The target is a DUF4352 domain-containing protein from Bacteroidota, possibly a single domain of it: MPSTGDKFVVVLKNNHLGWGTYRKTNSRGKIVGESYLPIPKKYAVNFSITNKDDKSRSNVYLFSTNDGFLRNKELKASGNRKKGCKYAKNLHGNGDLKLLTPWFVHISAVKGTEIEIEFVSSTEIKLTKIK

The starting design is a 75-residue minibinder: DEEDEDEDYYIRRGMLNVINQDPELQEIAKKHGLKIPSASKSPDKEYFQAMLDYLKKELGSEKAAEYIIKFVSAQ

The predicted pose of the binder on its target:
Amino acid sequence: MPSTGDKFVVVLKNNHLGWGTYRKTNSRGKIVGESYLPIPKKYAVNFSITNKDDKSRSNVYLFSTNDGFLRNKELKASGNRKKGCKYAKNLHGNGDLKLLTPWFVHISAVKGTEIEIEFVSSTEIKLTKIK
Amino acid sequence: DEEDEDEDYYIRRGMLNVINQDPELQEIAKKHGLKIPSASKSPDKEYFQAMLDYLKKELGSEKAAEYIIKFVSAQ
Repeated sequence: MPSTGDKFVVVLKNNHLGWGTYRKTNSRGKIVGESYLPIPKKYAVNFSITNKDDKSRSNVYLFSTNDGFLRNKELKASGNRKKGCKYAKNLHGNGDLKLLTPWFVHISAVKGTEIEIEFVSSTEIKLTKIK
Repeated sequence: DEEDEDEDYYIRRGMLNVINQDPELQEIAKKHGLKIPSASKSPDKEYFQAMLDYLKKELGSEKAAEYIIKFVSAQ
């Protein structure tokens, strides 16, 4: 499970912002306006950020944005289950795949925007726009 | 390996399709000195960014995000 102070930075692409058009690839088509943060494999492994196939821990984290726009919301770590891998590849709004979209608009996020994901505890994340 | 100019083009085309049918969007554009693009020409990146900034200013980030979703749907 993640430890306090574990952090990494991701660079947003259009598909993370919800602006991509990948509608029909594999099991599920893209939901219009959905947004997410990628988790690079090295950090998923090194920090033990796992999907719901890891029964030893929750894949849901409380989070707030450093600017206060989103407070006490939930991110779900997901992805890689079809590959039999327990290490997640995405963080998105728990129960709301569009949760991050208003925040991305609020911070004027574009392709290339850098977001820091910091674990302030094993169960809580702080998001910061650093670019 | 950066081959996503077409993705940016499609959402800008979505904006064109929405703005030509949405009087509120047209009024915001006119208020801020943006011309309404013709149906035959997709807005460039500078126009797109300016319109997003004005949507945020006039309507707030949540409503601006609703327009983004409309643009994605209309591409």

The site combines target loops, including Trp19 and Val32, with a helical stretch bearing Thr101, Pro102, Val105 and His106. At the start, binder helices 1, 3 and 4 gather nonpolar side chains around target Trp19, while polar contacts reach target Asn14, His106, Ser108 and Lys111.

All structures and binding outcomes here are computed predictions, with no measured affinities behind them. Each trial alters the parent sequence, meaning the best design so far, and is compared with it.

Problem: Binder Ser61, in helix 4, rests against target Phe69 and His106 and hydrogen-bonds to the latter. What follows from mutating Ser61 to Asn?

Solution: Predicted binding is reduced, and the parent sequence stays. The variant cannot be placed reliably on the target. Asparagine can also form hydrogen bonds, but may be too large for this spot.

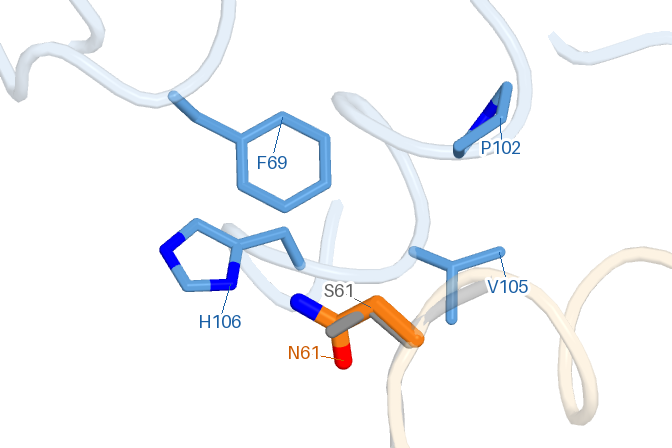
Ser61 to Asn, overlaid on the parent pose, with the old side chain gray, the new one orange, and target Phe69, Pro102, Val105 and His106 blue. These views use one predicted model apiece and draw its polar contacts as dashes; the discussion ignores those that don't recur across predictions.

Problem: Binder Val72, in helix 4, lies against target Trp19 and Val32. How does Val72 to Leu fare?

Solution: Predicted binding is essentially unchanged, so valine stays. Leucine meets the same two residues, and its extra carbon apparently adds little.

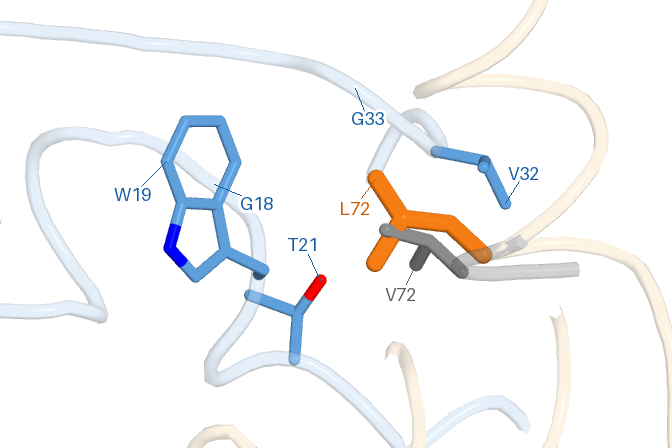
Val72 to Leu beside target Trp19, Thr21 and Val32.

Problem: Binder Ile69, in helix 4, only grazes target Val32, Gly33 and Lys98. What does Ile69 to Lys do?

Solution: The mutation is predicted to impair binding and is dropped. No dependable bound arrangement emerges. A positive charge near target Lys98 may be unwelcome, or isoleucine may support the binder's own fold.

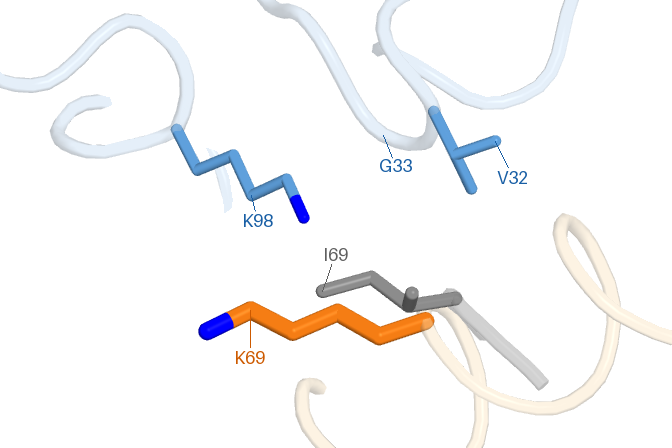
Ile69 to Lys with target Val32, Gly33 and Lys98.

Problem: Binder Ser61 contacts target Phe69 and hydrogen-bonds to His106. What happens with Ser61 to Glu?

Solution: Predicted affinity falls, and serine is retained. The variant's placement is uncertain, but both the neutral asparagine and the charged glutamate are larger than serine, which suggests limited room.

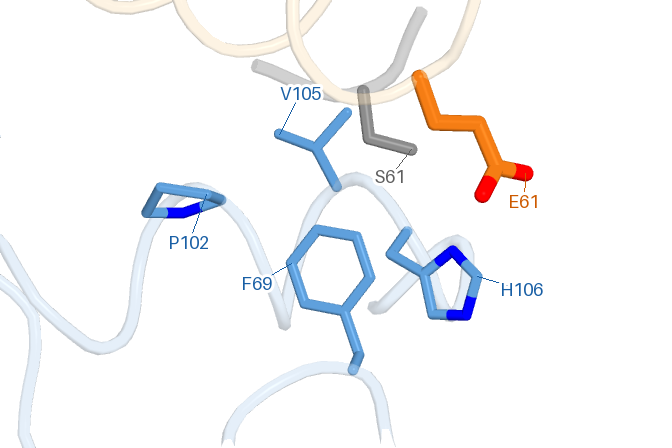
Ser61 to Glu near target Phe69, Pro102, Val105 and His106.

Problem: Binder Ala64, in helix 4, brushes target Val105, and binder Gln75, in the terminal loop, brushes target Arg23. What comes of combining Ala64 to Gln with Gln75 to Met?

Solution: The modelled interaction gets weaker, and neither mutation is kept. With two changes and no trustworthy model of the complex, the loss cannot be assigned to either.

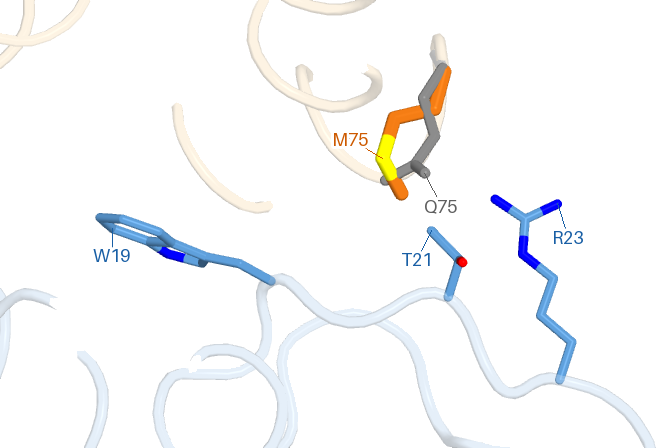
Gln75 to Met, overlaid on the parent pose, with target Trp19, Thr21 and Arg23.

Problem: Binder Leu52, in helix 3, sits against target Trp19. Does Leu52 to Met alter predicted binding?

Solution: Predicted affinity holds about level, and leucine remains. Methionine makes no consistent target contact, so this particular contact with Trp19 seems dispensable.

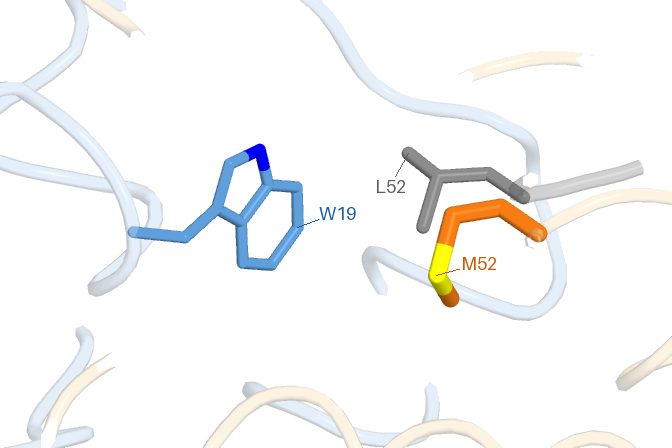
Leu52 to Met with target Trp19.

Problem: Binder Lys56, in helix 3, leans on target Val105 and hydrogen-bonds to Ser108 and the backbone of Val105 and His106. What is the effect of Lys56 to His?

Solution: Predicted binding is reduced, so lysine stays. The new contacts cannot be read reliably. Lysine's long, positive side chain suits the exposed carbonyls at the end of a target helix, and the shorter, mostly neutral histidine probably cannot replace it.

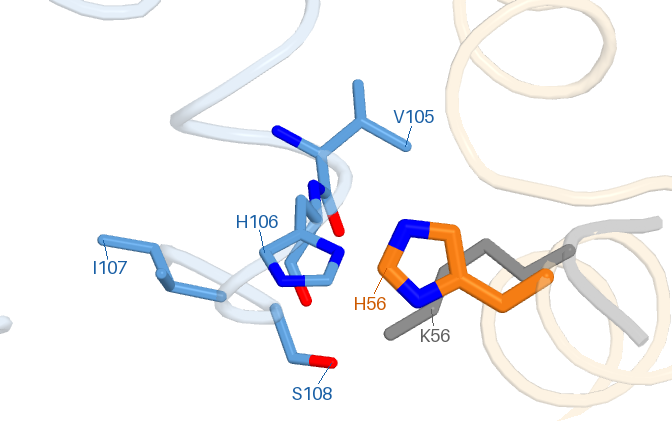
Lys56 to His beside target Val105, His106 and Ser108.

Problem: In binder helix 4, Val72 contacts target Trp19 and Val32, while Ser73 just reaches Val32. How do Val72 to Pro and Ser73 to Ala fare together?

Solution: The pair is predicted to improve binding, and both enter the parent sequence. Pro72 rests on target Trp19, while Ala73 has no lasting target contact. The binder shifts, bringing its Glu7 against target Thr21 and its Ile69 against target Gly33. Proline usually disrupts helices, but may be tolerated this near the chain's end. The new seating could explain the gain, though this trial cannot separate the two mutations.

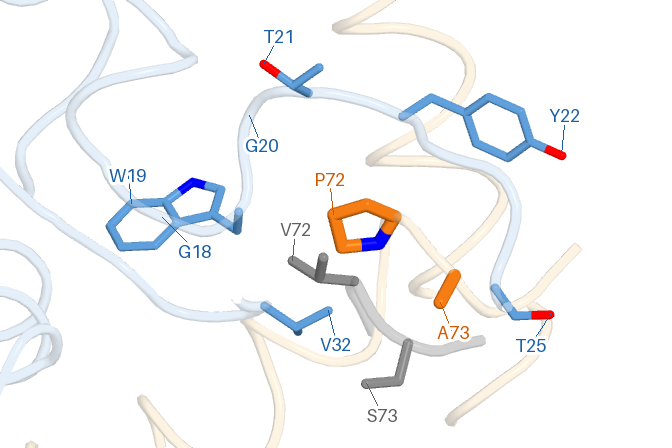
Val72 to Pro and Ser73 to Ala with target Trp19, Thr21, Tyr22 and Val32.

Problem: Binder Gln49, in helix 3, lightly touches target Ser108 and Val110. What does Gln49 to Trp bring?

Solution: The modelled interaction is about as strong as before, and glutamine stays. Tryptophan settles against both residues, but binder Asp8 loses its hydrogen bond to target Asn14. The changes may offset each other, or neither may matter much.

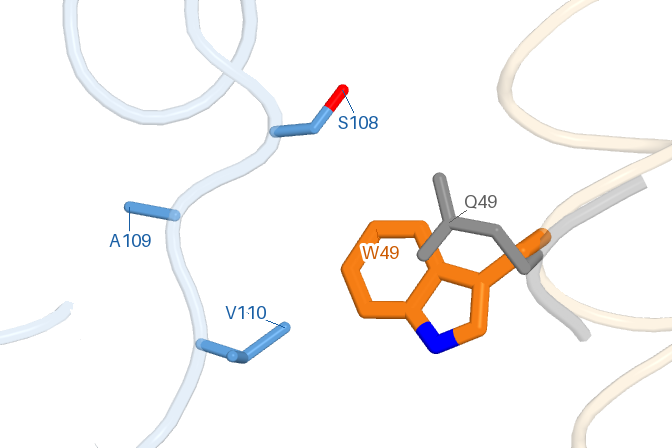
Gln49 to Trp beside target Ser108, Ala109 and Val110.

Problem: Binder Glu5, in helix 1, grazes target Lys111, while binder Lys56 lies along target Val105 and hydrogen-bonds to its backbone and to Ser108. What follows from Glu5 to Arg plus Lys56 to Gln?

Solution: Predicted affinity falls sharply, and both mutations are discarded. No reliable complex is obtained. Losing lysine's charge and reach would fit the histidine result, but arginine near target Lys111 could also contribute.

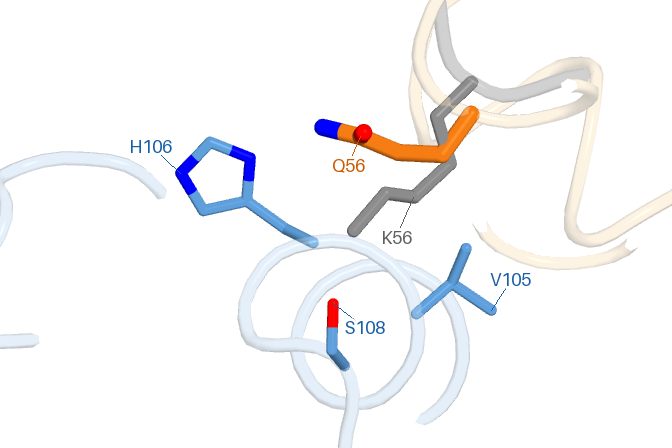
Lys56 to Gln with target Val105, His106 and Ser108.

Problem: Binder Pro72 rests on target Trp19. What happens on changing Pro72 to Gly?

Solution: The modelled interaction gets weaker, so proline is kept. Glycine only skims target Val32, and the binder moves. Its Phe48 gains contact with target Trp19, but its Glu7 leaves target Thr21 and its Asp8 loses the hydrogen bond to target Asn14. Flexible glycine, with no side chain, probably cannot maintain the earlier seating.

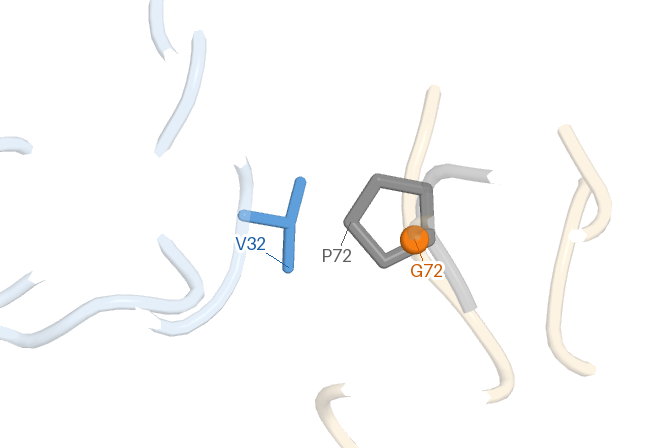
Pro72 to Gly near target Val32, with the old binder overlaid on the new pose.

Problem: Binder Pro72, against target Trp19, was originally valine. How does Pro72 to Val fare with Ala73 left in place?

Solution: The reversal is predicted to impair binding and is not adopted. Valine touches both target Trp19 and Val32, yet binder Glu7 and Asp8 again lose their contacts with target Thr21 and Asn14. This isolates a contribution from proline. Since leucine only matched valine and glycine also falls short of proline, the ring's shape or rigidity seems to matter more than bulk.

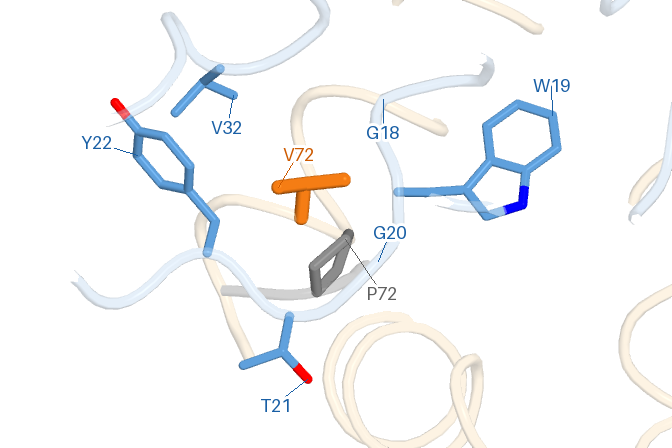
Pro72 to Val with target Trp19, Thr21, Tyr22 and Val32.

Problem: Binder Lys56 contacts target Val105, hydrogen-bonding to its backbone and to Ser108. What does Lys56 to Tyr do?

Solution: Predicted binding is greatly reduced, and the parent sequence stands. The variant has no convincing placement. Histidine, glutamine and tyrosine can all form hydrogen bonds, so the likely requirement is lysine's positive charge on a long, flexible arm.

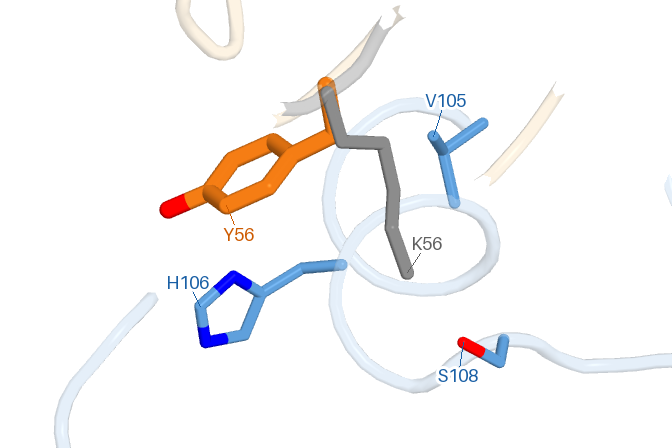
Lys56 to Tyr, overlaid on the parent pose, with target Val105, His106 and Ser108.

Problem: Binder Asp6, in helix 1, makes no persistent contact with the target. What is the effect of Asp6 to Arg?

Solution: Predicted affinity rises sharply, and Arg6 joins the parent sequence. Arginine makes no persistent target contact either. Elsewhere, binder Ile68 gains contact with target Val105 and binder Pro72 with target Tyr22, while binder Ile11 leaves target Trp19. The contacts do not clearly explain so large a gain. One possibility is that a positive residue eases repulsion within the binder's very acidic N-terminal stretch, steadying helix 1.

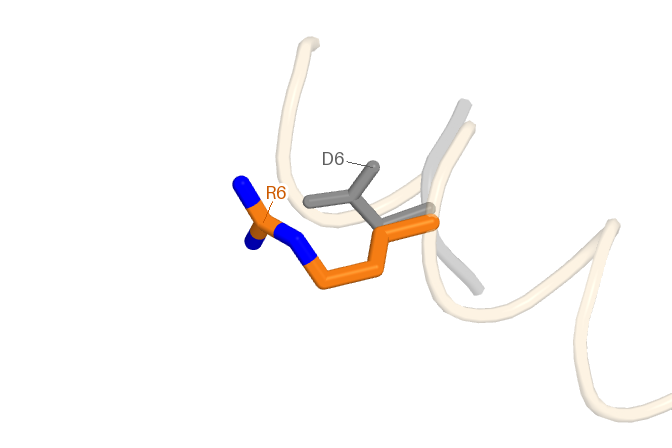
Asp6 to Arg, with no target residue near enough to be drawn.

Problem: Binder Gln49 now has no regular contact with the target. What comes of Gln49 to Tyr?

Solution: Predicted binding is reduced, and glutamine remains. Tyrosine lies against target Val110, a contact that does not explain the decline. As with tryptophan here, added aromatic contact brings no predicted benefit.

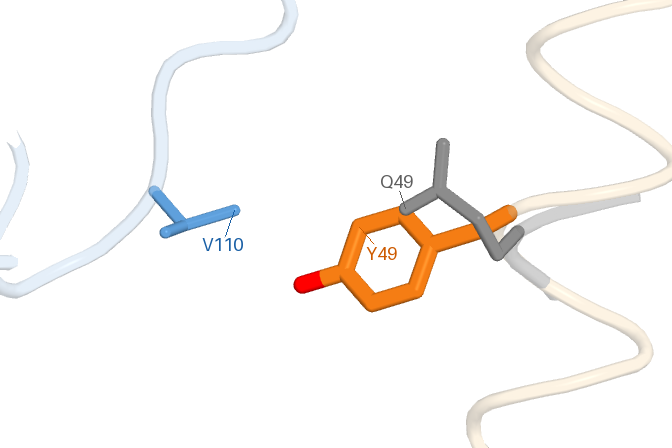
Gln49 to Tyr beside target Val110.

Problem: Binder Asp8, in helix 1, hydrogen-bonds to target Asn14. How does Asp8 to Met fare?

Solution: The modelled interaction gets stronger, and Met8 is carried forward. Methionine lies against Asn14 in place of the hydrogen bond, while binder Ile68 loses its contact with target Val105. An exposed hydrogen bond competes with water and may be worth little. Methionine also favors helices and removes another negative charge, which may further steady helix 1.

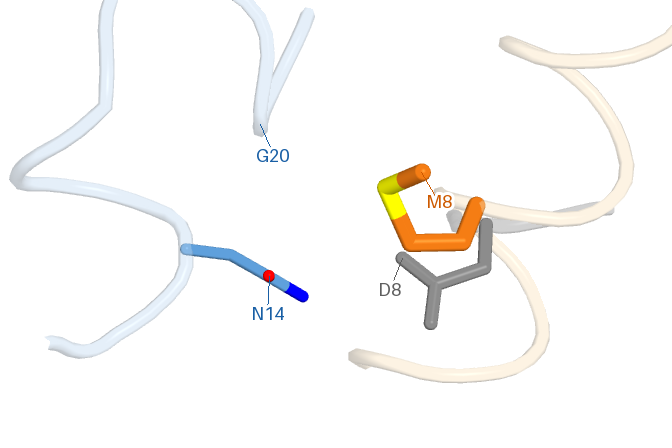
Asp8 to Met with target Asn14 and Gly20.

The best design overall carries Asp6 to Arg, Asp8 to Met, Val72 to Pro and Ser73 to Ala: DEEDEREMYYIRRGMLNVINQDPELQEIAKKHGLKIPSASKSPDKEYFQAMLDYLKKELGSEKAAEYIIKFPAAQ

Its predicted binding is greatly improved over the start, and its interface is modelled with confidence.

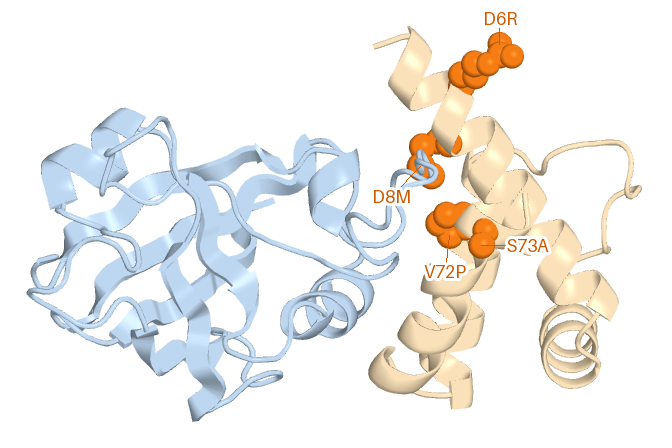
The whole final complex, with the target pale blue, the binder pale orange, and side chains that differ from the start as orange spheres.

Against this target, the predictions favor a binder that holds two patches. At the target helix, they favor a long, positive lysine at binder position 56, reaching the backbone of target Val105 and also Ser108, and a small serine at 61, against target Phe69 and His106. Binder Ala65, never varied, fits against target Thr101, Pro102 and Val105.

At the target loops, they favor a rigid proline at binder position 72, against target Trp19, Tyr22 and Val32, with nonpolar binder Ile68 and Ile69 meeting target Trp19 and Gly33. In binder helix 1, Tyr10 and Ile11 lie against target Tyr22, Glu3 and Glu7 form salt bridges with target Arg23, and Asp4 pairs with target Lys111, though no trial tests those binder positions. The predictions prefer arginine at binder position 6 and methionine at 8 to the original aspartates, suggesting that acidic residues without a salt bridge to the target are worth reconsidering.

The predictions argue against replacing binder Lys56, enlarging Ser61, putting lysine at 69, or trading Pro72 for glycine or valine, and they offer no reward for an aromatic ring at 49.